Antibody recognition of a zinc-ribbon 15 domain-containing protein

A lysine, set between a glutamine and an aspartate on a strand near the N-terminus, marks the site considered here. The target is a zinc-ribbon 15 domain-containing protein, and the binder is an antibody Fv with a heavy and a light chain.

Target sequence: MIFIGSIAQGQKDLGFIQTLICKKCGRYSSVSVFMVYTYFSFFFIPLFKWGKKYYAVSNCCQTTFSIPDEIGKAIARGEAVTLREDDLEIVGTSVSYAHCPDCGFLLSSEYTYCPKCGRKL

Starting design: VH: EVQLVQSGAEVKKPGASVKVSCKASGYTFTDHDIHWVRQAPGQGLEWIGGIELEDFITIYRRKFQGRVTMTADTSTSTVYMELSSLRSEDTAVYYCAREDVGALGYWGQGTLVTVSS VL: DVQVTQSPSSLSASVGDRVTITCRSSQSSSRFIGKDKLSWYLHKPGKAPQLLIYEASNRLSGVPDRFSGSGSGTDFTLTISSLQPEDFATYYCMQDLYARRTFGQGTKVEIK

Backbone model:
Amino acid sequence: MIFIGSIAQGQKDLGFIQTLICKKCGRYSSVSVFMVYTYFSFFFIPLFKWGKKYYAVSNCCQTTFSIPDEIGKAIARGEAVTLREDDLEIVGTSVSYAHCPDCGFLLSSEYTYCPKCGRKL
Amino acid sequence: EVQLVQSGAEVKKPGASVKVSCKASGYTFTDHDIHWVRQAPGQGLEWIGGIELEDFITIYRRKFQGRVTMTADTSTSTVYMELSSLRSEDTAVYYCAREDVGALGYWGQGTLVTVSS
Amino acid sequence: DVQVTQSPSSLSASVGDRVTITCRSSQSSSRFIGKDKLSWYLHKPGKAPQLLIYEASNRLSGVPDRFSGSGSGTDFTLTISSLQPEDFATYYCMQDLYARRTFGQGTKVEIK
Repeated sequence: MIFIGSIAQGQKDLGFIQTLICKKCGRYSSVSVFMVYTYFSFFFIPLFKWGKKYYAVSNCCQTTFSIPDEIGKAIARGEAVTLREDDLEIVGTSVSYAHCPDCGFLLSSEYTYCPKCGRKL
Repeated sequence: EVQLVQSGAEVKKPGASVKVSCKASGYTFTDHDIHWVRQAPGQGLEWIGGIELEDFITIYRRKFQGRVTMTADTSTSTVYMELSSLRSEDTAVYYCAREDVGALGYWGQGTLVTVSS
Repeated sequence: DVQVTQSPSSLSASVGDRVTITCRSSQSSSRFIGKDKLSWYLHKPGKAPQLLIYEASNRLSGVPDRFSGSGSGTDFTLTISSLQPEDFATYYCMQDLYARRTFGQGTKVEIK
């Protein structure tokens, strides 16, 4: 019997766009908001997903910012939201990995181990 | 096995409304968005809109905004698309499709809607 | 709205020919996590469309390996390396951007 299961990341574009001055590069541009989740597939069928996190990506320099979960959830529900500079945190600081160094999986600050490859973080 | 089974063909007069159903099976209904796509005779595929099934959030192509409504009944795992103020150019085969990773992987059999006087 | 243009609109080919279809979008498909949300479909009269390629280059399980997708950003290509009798159909690309979907106008592949 061949077991075909995998852990992967999915993303969902939430259709939210806001113009702003990019916190990273200083240009007048916009951000798009995405939800990222981890899922398990068996025989190429997604069975579960978990670990939903929310990110903004700038259109000027492709910088990824994390967003507080409550703001991201409000955007996902279609509520009227305006992102402020303090809502945006650049991903990949010196105290945490943005991506797993071994496999490239996008990480949440709450992970102790990479969900894909098992590397201790 | 994933299946999407649509309601039967409809014949309508201009100005009427039509409501097409799409019953899903073989997966957890709320885990995947459902989209509607149509093809008029001699034309290409045209996306109409989609519905997210956890919170029933809809997004419609701007051309259909105000004429289309998508709803769902989770107890029967059924999605509905209602198109109002029908015109002859709305004559088409209407498909429902399940989204998977941004693509439309599973399709219903199609429902012919004919709008004629 | 995003505009998606396929080329050519139609072509005639023989069994065994290599066929190349292009898809160009007015806006980039390159998104967060580096995945292009561009997919390819096959459509025959009287049947539902069939997904072939997702995320620009990923062949769906069960799709013959003669189908391949390539490209990124705004320019994408579907290649059929050796056309078979069952491949005469209309092909569509579709882009997912800003939660909205846009199909190309289609490319009809006809027997020569």

Residues are numbered sequentially along each chain, and binder residues are labelled heavy or light. Every structure and outcome below is a prediction, and none rests on a binding measurement. Each mutant is made from the incumbent, the best design so far, and is compared with it.

Heavy I57→M, in CDR-H2, ranks worse than the starting design. A branched hydrophobic side chain becomes a longer, more flexible one, but neither antibody can be placed reliably on the target, so no contact explains the difference.

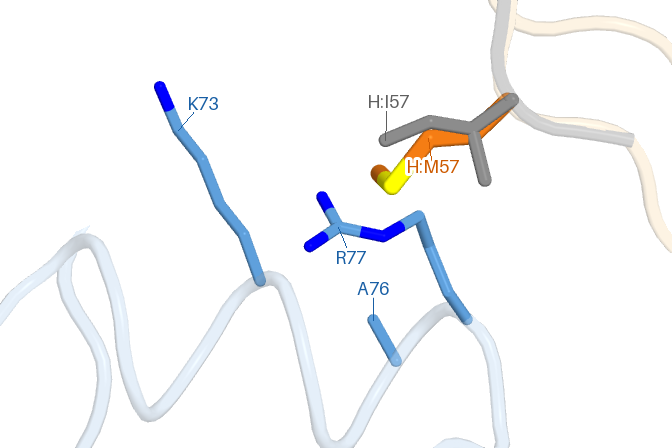
Heavy I57→M near target K73, A76 and R77, with the old side chain in gray overlaid on the new pose, the new one in orange and target residues in blue. Throughout, dashed lines are the polar contacts of just the one model drawn; the discussion ignores those that don't recur across predictions.

With heavy D33→Y, in CDR-H1, predicted affinity falls. The edit trades a small acid for a large aromatic ring, and the binding geometry is uncertain with either.

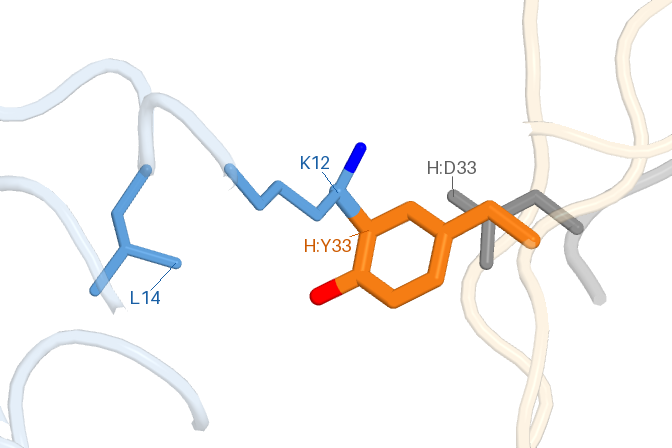
Heavy D33→Y with target K12 and L14.

Heavy D33→N + light Y98→N scores below the incumbent. CDR-H1 loses a charge and CDR-L3 a ring. There is no dependable model of the complex, and the cost cannot be assigned to either edit.

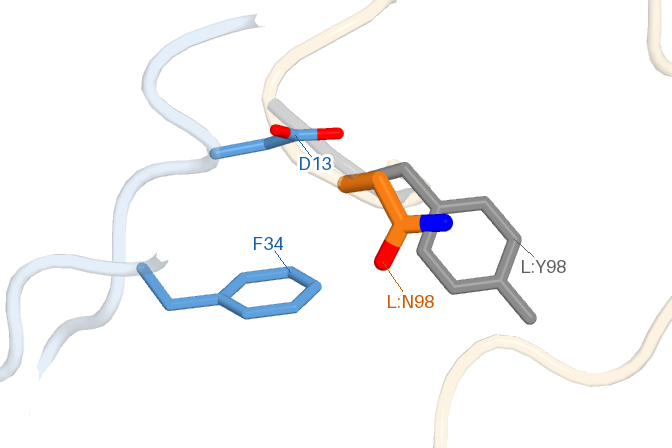
Light Y98→N with target D13 and F34.

Light R31→P + light A99→S is computed to be unfavorable. Proline removes a charge and constrains the CDR-L1 backbone, while serine adds a hydroxyl to CDR-L3. Their effects at the interface remain unresolved.

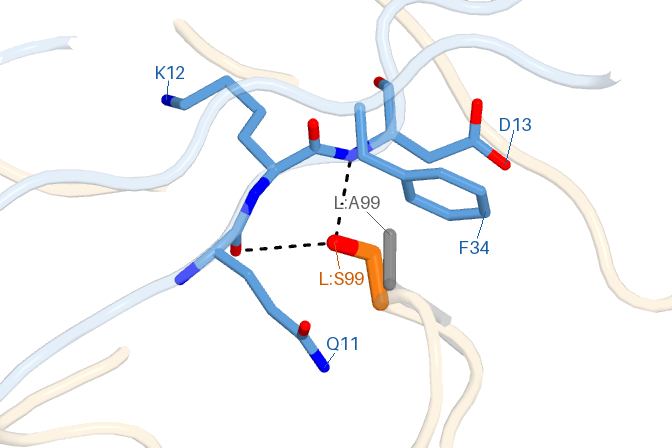
Light A99→S with target Q11, K12, D13 and F34.

For heavy V101→F + light A99→K, predicted affinity decreases. The mutant adds bulk to CDR-H3 and positive charge to CDR-L3 without settling into a trustworthy orientation, so the cause is unclear.

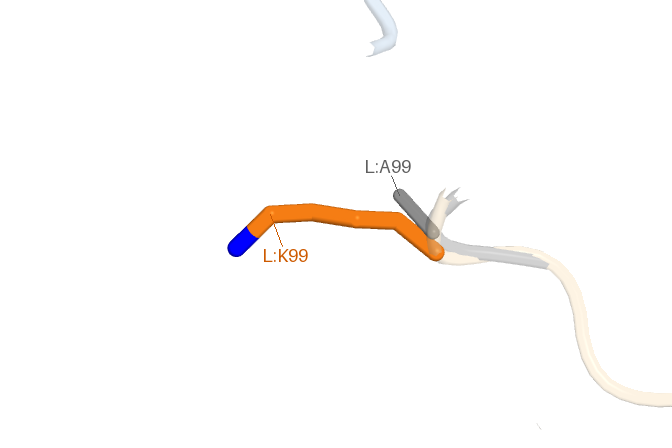
Light A99→K, with no target residue close enough to draw.

Light R31→Y, in CDR-L1, ranks worse. Tyrosine keeps a flat, hydrogen-bonding end group but lacks the charge of arginine. Reliable contacts are available for neither, and the starting design remains the incumbent.

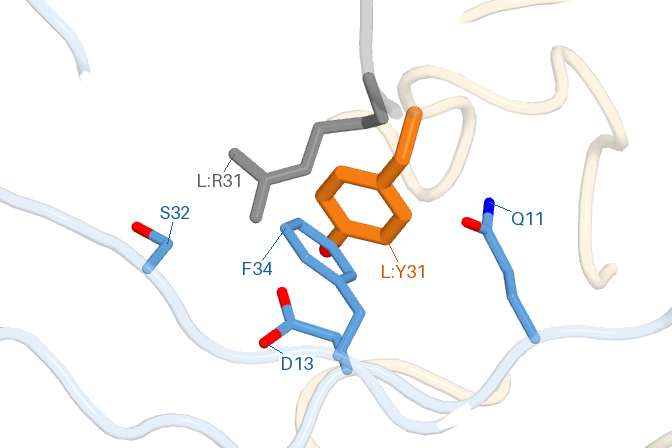
Light R31→Y with target Q11, D13, S32 and F34.

With heavy F56→D, in CDR-H2, predicted affinity rises sharply. The previously uncertain complex takes on a well-defined arrangement, although the aspartate itself only grazes target R77. Its neighbor, heavy D55, forms salt bridges with target K52 and K73, so the loop faces a basic patch. An acid plausibly suits these surroundings better than a bulky hydrophobic ring, but its faint direct contact does not explain so large a gain. This mutant becomes the incumbent.

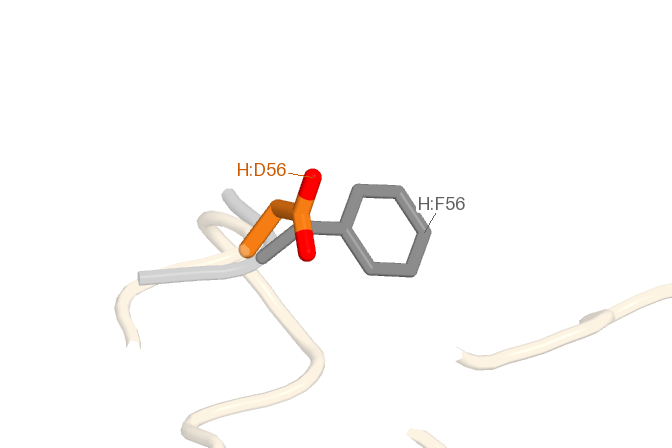
Heavy F56→D, with no target residue near enough to appear.

Light R31→Y, now made alongside the retained heavy D56, scores far below the incumbent. Here the arginine forms a salt bridge with target D13, a hydrogen bond to S32 and a backbone hydrogen bond to Q11, and it lies against F34. With tyrosine, the complex is no longer predicted reliably. Since this edit is unfavorable in both backgrounds, the position probably depends on arginine's combination of reach, charge and hydrogen-bond donors.

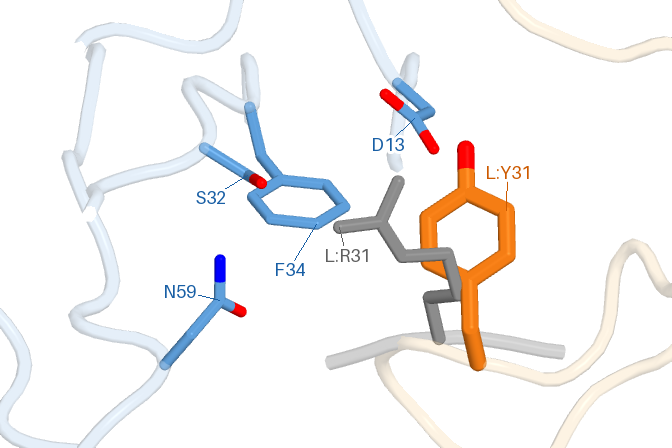
Light R31→Y, overlaid on the earlier pose, with target D13, S32, F34 and N59.

Light F32→L, in CDR-L1, ranks far worse. The phenylalanine rests on a largely hydrophobic surface made by target F34, V36, Y55, V57, T64 and L106. Leucine keeps most of this packing but loses V57. Although light I33 gains contact with target G10, light R31 loses its bonds to target Q11 and D13, and heavy D55 loses its backbone hydrogen bond to target R77. The broad ring appears to seat the loop in a way that supports even distant contacts.

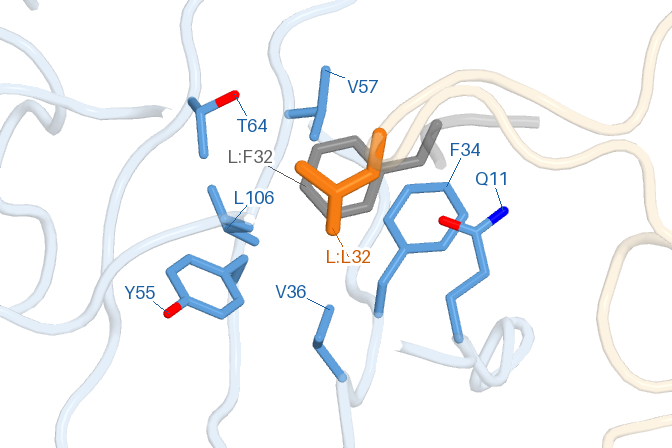
Light F32→L among target Q11, F34, V36, Y55, V57, T64 and L106.

For heavy D31→K + light K37→Y, predicted affinity increases. Heavy position 31, in CDR-H1, has only marginal contact with target K49 before and after. In CDR-L1, the tyrosine preserves the lysine's hydrogen bond to the backbone of target Q11 and adds packing against G10 and Q11. Elsewhere, heavy E99 gains a salt bridge with target K12, light K35 a hydrogen bond to the backbone of target Q9, and light Y54 contact with target P46. A ring can lie close to a strand at a glycine, which may help, but neither edit is tested alone. Both are carried forward.

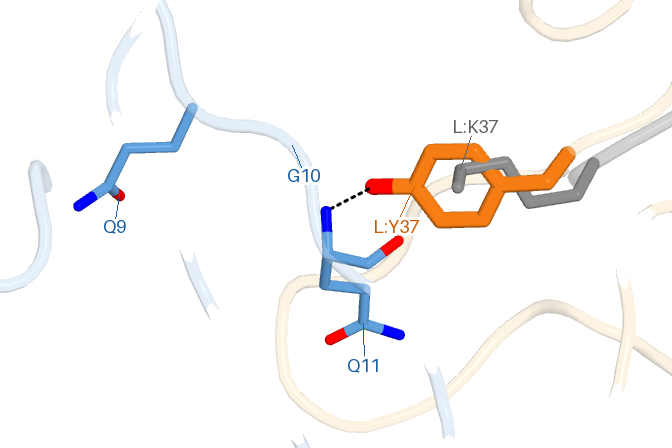
Light K37→Y beside target Q9, G10 and Q11.

Light S29→Q, in CDR-L1, is computed to be unfavorable. The serine just brushes target Q11, whereas glutamine finds no lasting partner, and the backbone hydrogen bond from light R31 to target Q11 disappears. The small residue may matter chiefly for the shape of the loop.

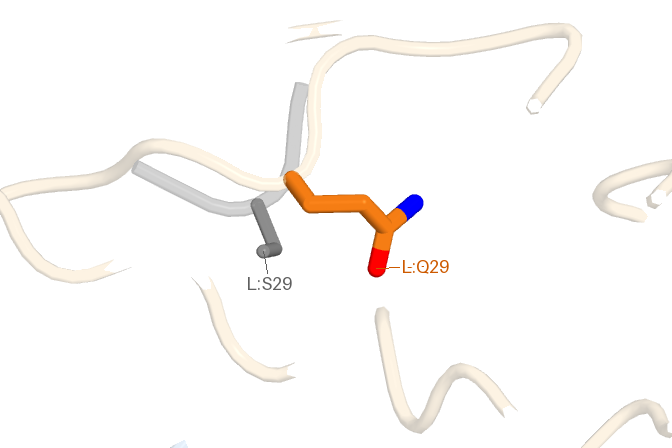
Light S29→Q, with no target residue within drawing range.

Light S61→Y, in CDR-L2, scores about level with the incumbent and is not kept. Serine hydrogen-bonds to the backbone of target F43 and contacts F44 and I45. Tyrosine gives up that bond and lies against F43 and I45. On this hydrophobic stretch, the new packing seems to offset what is lost.

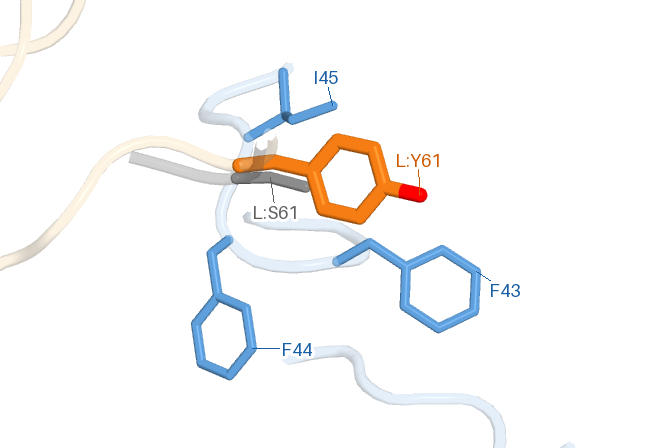
Light S61→Y with target F43, F44 and I45.

With heavy H32→N + heavy E52→Y, predicted affinity falls steeply. In CDR-H1, the histidine's glancing contact with target L47 gives way to a hydrogen bond from asparagine to the backbone of target F44. In CDR-H2, the glutamate's salt bridge with target K52 is lost, and tyrosine meets target K12 instead. The antibody as a whole sits differently. Removing an acid from the basic patch is a plausible cause, though the paired edits and altered pose prevent a firm assignment.

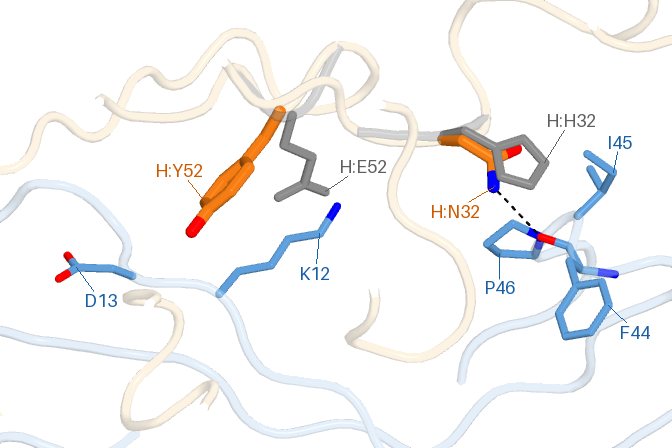
Heavy H32→N + heavy E52→Y with target K12, D13, F44, I45 and P46.

Heavy D55→E + light Y37→H leaves predicted affinity essentially unchanged. The longer CDR-H2 acid keeps its packing and salt bridge with target K73 but loses the bonds to K52 and R77. In CDR-L1, histidine still covers target G10 and Q11, without the tyrosine's hydrogen bond. Heavy V101 gains contacts with target Y37, and a backbone hydrogen bond to target Q11 passes from light R31 to light F32, while light Y98 loses its backbone bond to target D13 and its packing on G15. The gains and losses apparently balance, and the incumbent stays.

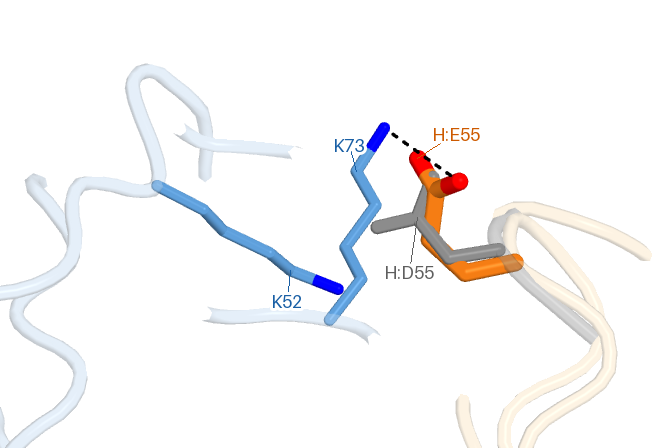
Heavy D55→E with target K52 and K73.

Heavy V101→I, in CDR-H3, ranks about the same. Valine sits against target Y39 and P46, and isoleucine reaches target Y37 as well. There seems to be room for the extra carbon but little reward for it, so valine is retained.

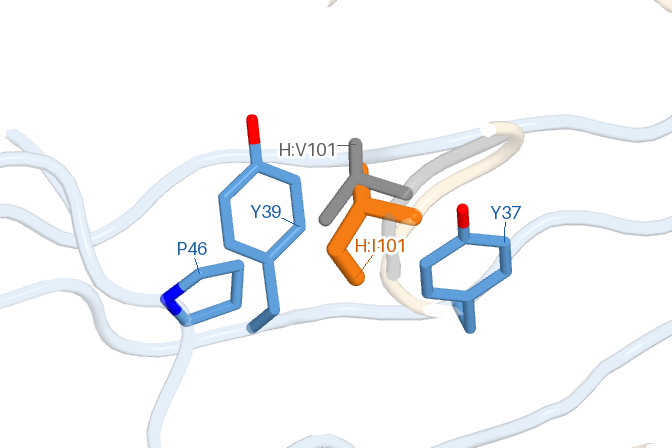
Heavy V101→I with target Y37, Y39 and P46.

Light I33→V, in CDR-L1, scores below the incumbent. Isoleucine lies along target Q9, G10 and Q11. Valine leaves Q9 and G10, contacts Q11 and V36, and makes a backbone hydrogen bond to Q11. Light S29 also gains a backbone bond to that glutamine, while light R31 loses its own. The shorter side chain may let the loop shift into a less favorable fit.

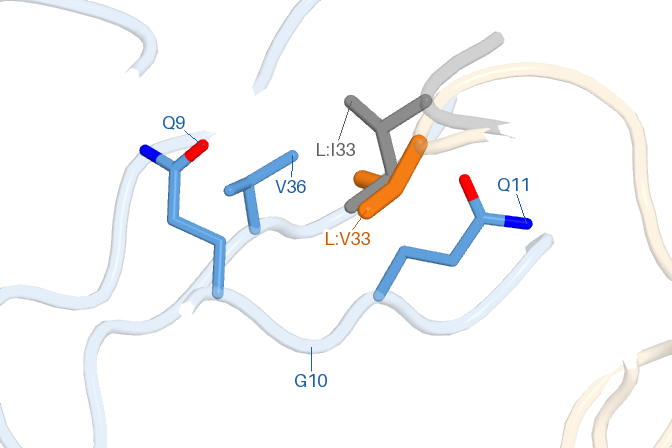
Light I33→V with target Q9, G10, Q11 and V36.

Light R101→F, in CDR-L3, is computed to be favorable. Arginine holds a positive charge close to target K12, the lysine that marks the site. Phenylalanine makes only slight contact with it, and light D96 now packs against it. The benefit probably comes from relieving repulsion more than from anything specific to the ring. The edit is kept.

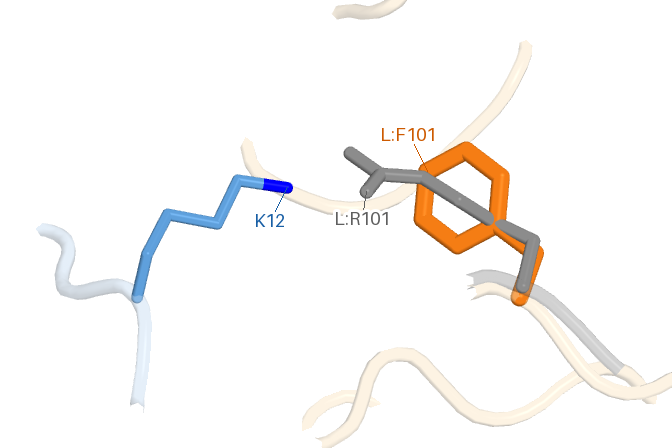
Light R101→F beside target K12.

This mutant is the best design overall and ranks far better than the start. It carries heavy D31→K + heavy F56→D + light K37→Y + light R101→F.

Final design: VH: EVQLVQSGAEVKKPGASVKVSCKASGYTFTKHDIHWVRQAPGQGLEWIGGIELEDDITIYRRKFQGRVTMTADTSTSTVYMELSSLRSEDTAVYYCAREDVGALGYWGQGTLVTVSS VL: DVQVTQSPSSLSASVGDRVTITCRSSQSSSRFIGKDYLSWYLHKPGKAPQLLIYEASNRLSGVPDRFSGSGSGTDFTLTISSLQPEDFATYYCMQDLYARFTFGQGTKVEIK

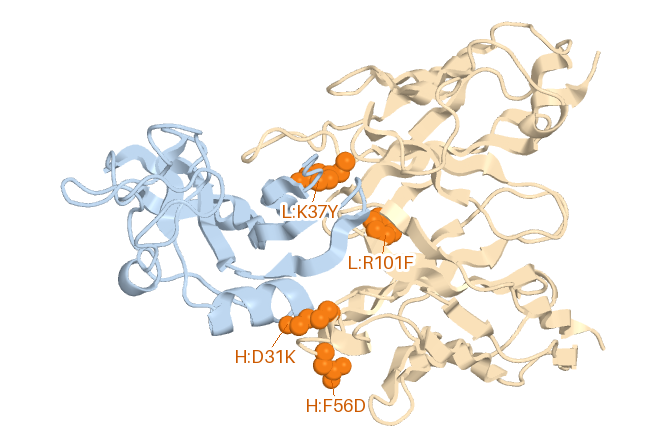
The whole final complex, with the target in pale blue, the binder in pale orange and side chains that differ from the start as orange spheres.

The predictions favor a binder whose CDR-L1 fits closely against the target's strands. Light F32 supplies an aromatic ring for the hydrophobic surface around target F34, V36 and V57. Light R31 supplies a long polar side chain, which in the final model hydrogen-bonds to target S32 and N59, without the earlier salt bridge to D13. Around them, serine is preferred to glutamine at light 29 and isoleucine to valine at light 33, while tyrosine at light 37 fits against target Q11. In CDR-L3, light Y98 and A99 pair backbone to backbone with target D13.

The predictions also favor acids opposite the target's basic residues: heavy D33 for target K49, heavy E52 and D55 for target K52, heavy D55 again for target K73, and heavy E99 and light D96 for target K12. Aspartate is strongly preferred to phenylalanine at heavy 56, and the neutral phenylalanine to arginine at light 101. Larger side chains at light 61 and heavy 101 are tolerated without predicted gain. The changes to avoid are those that shrink the ring at light 32, replace light R31, strip acids from CDR-H2 or put positive charge beside target K12.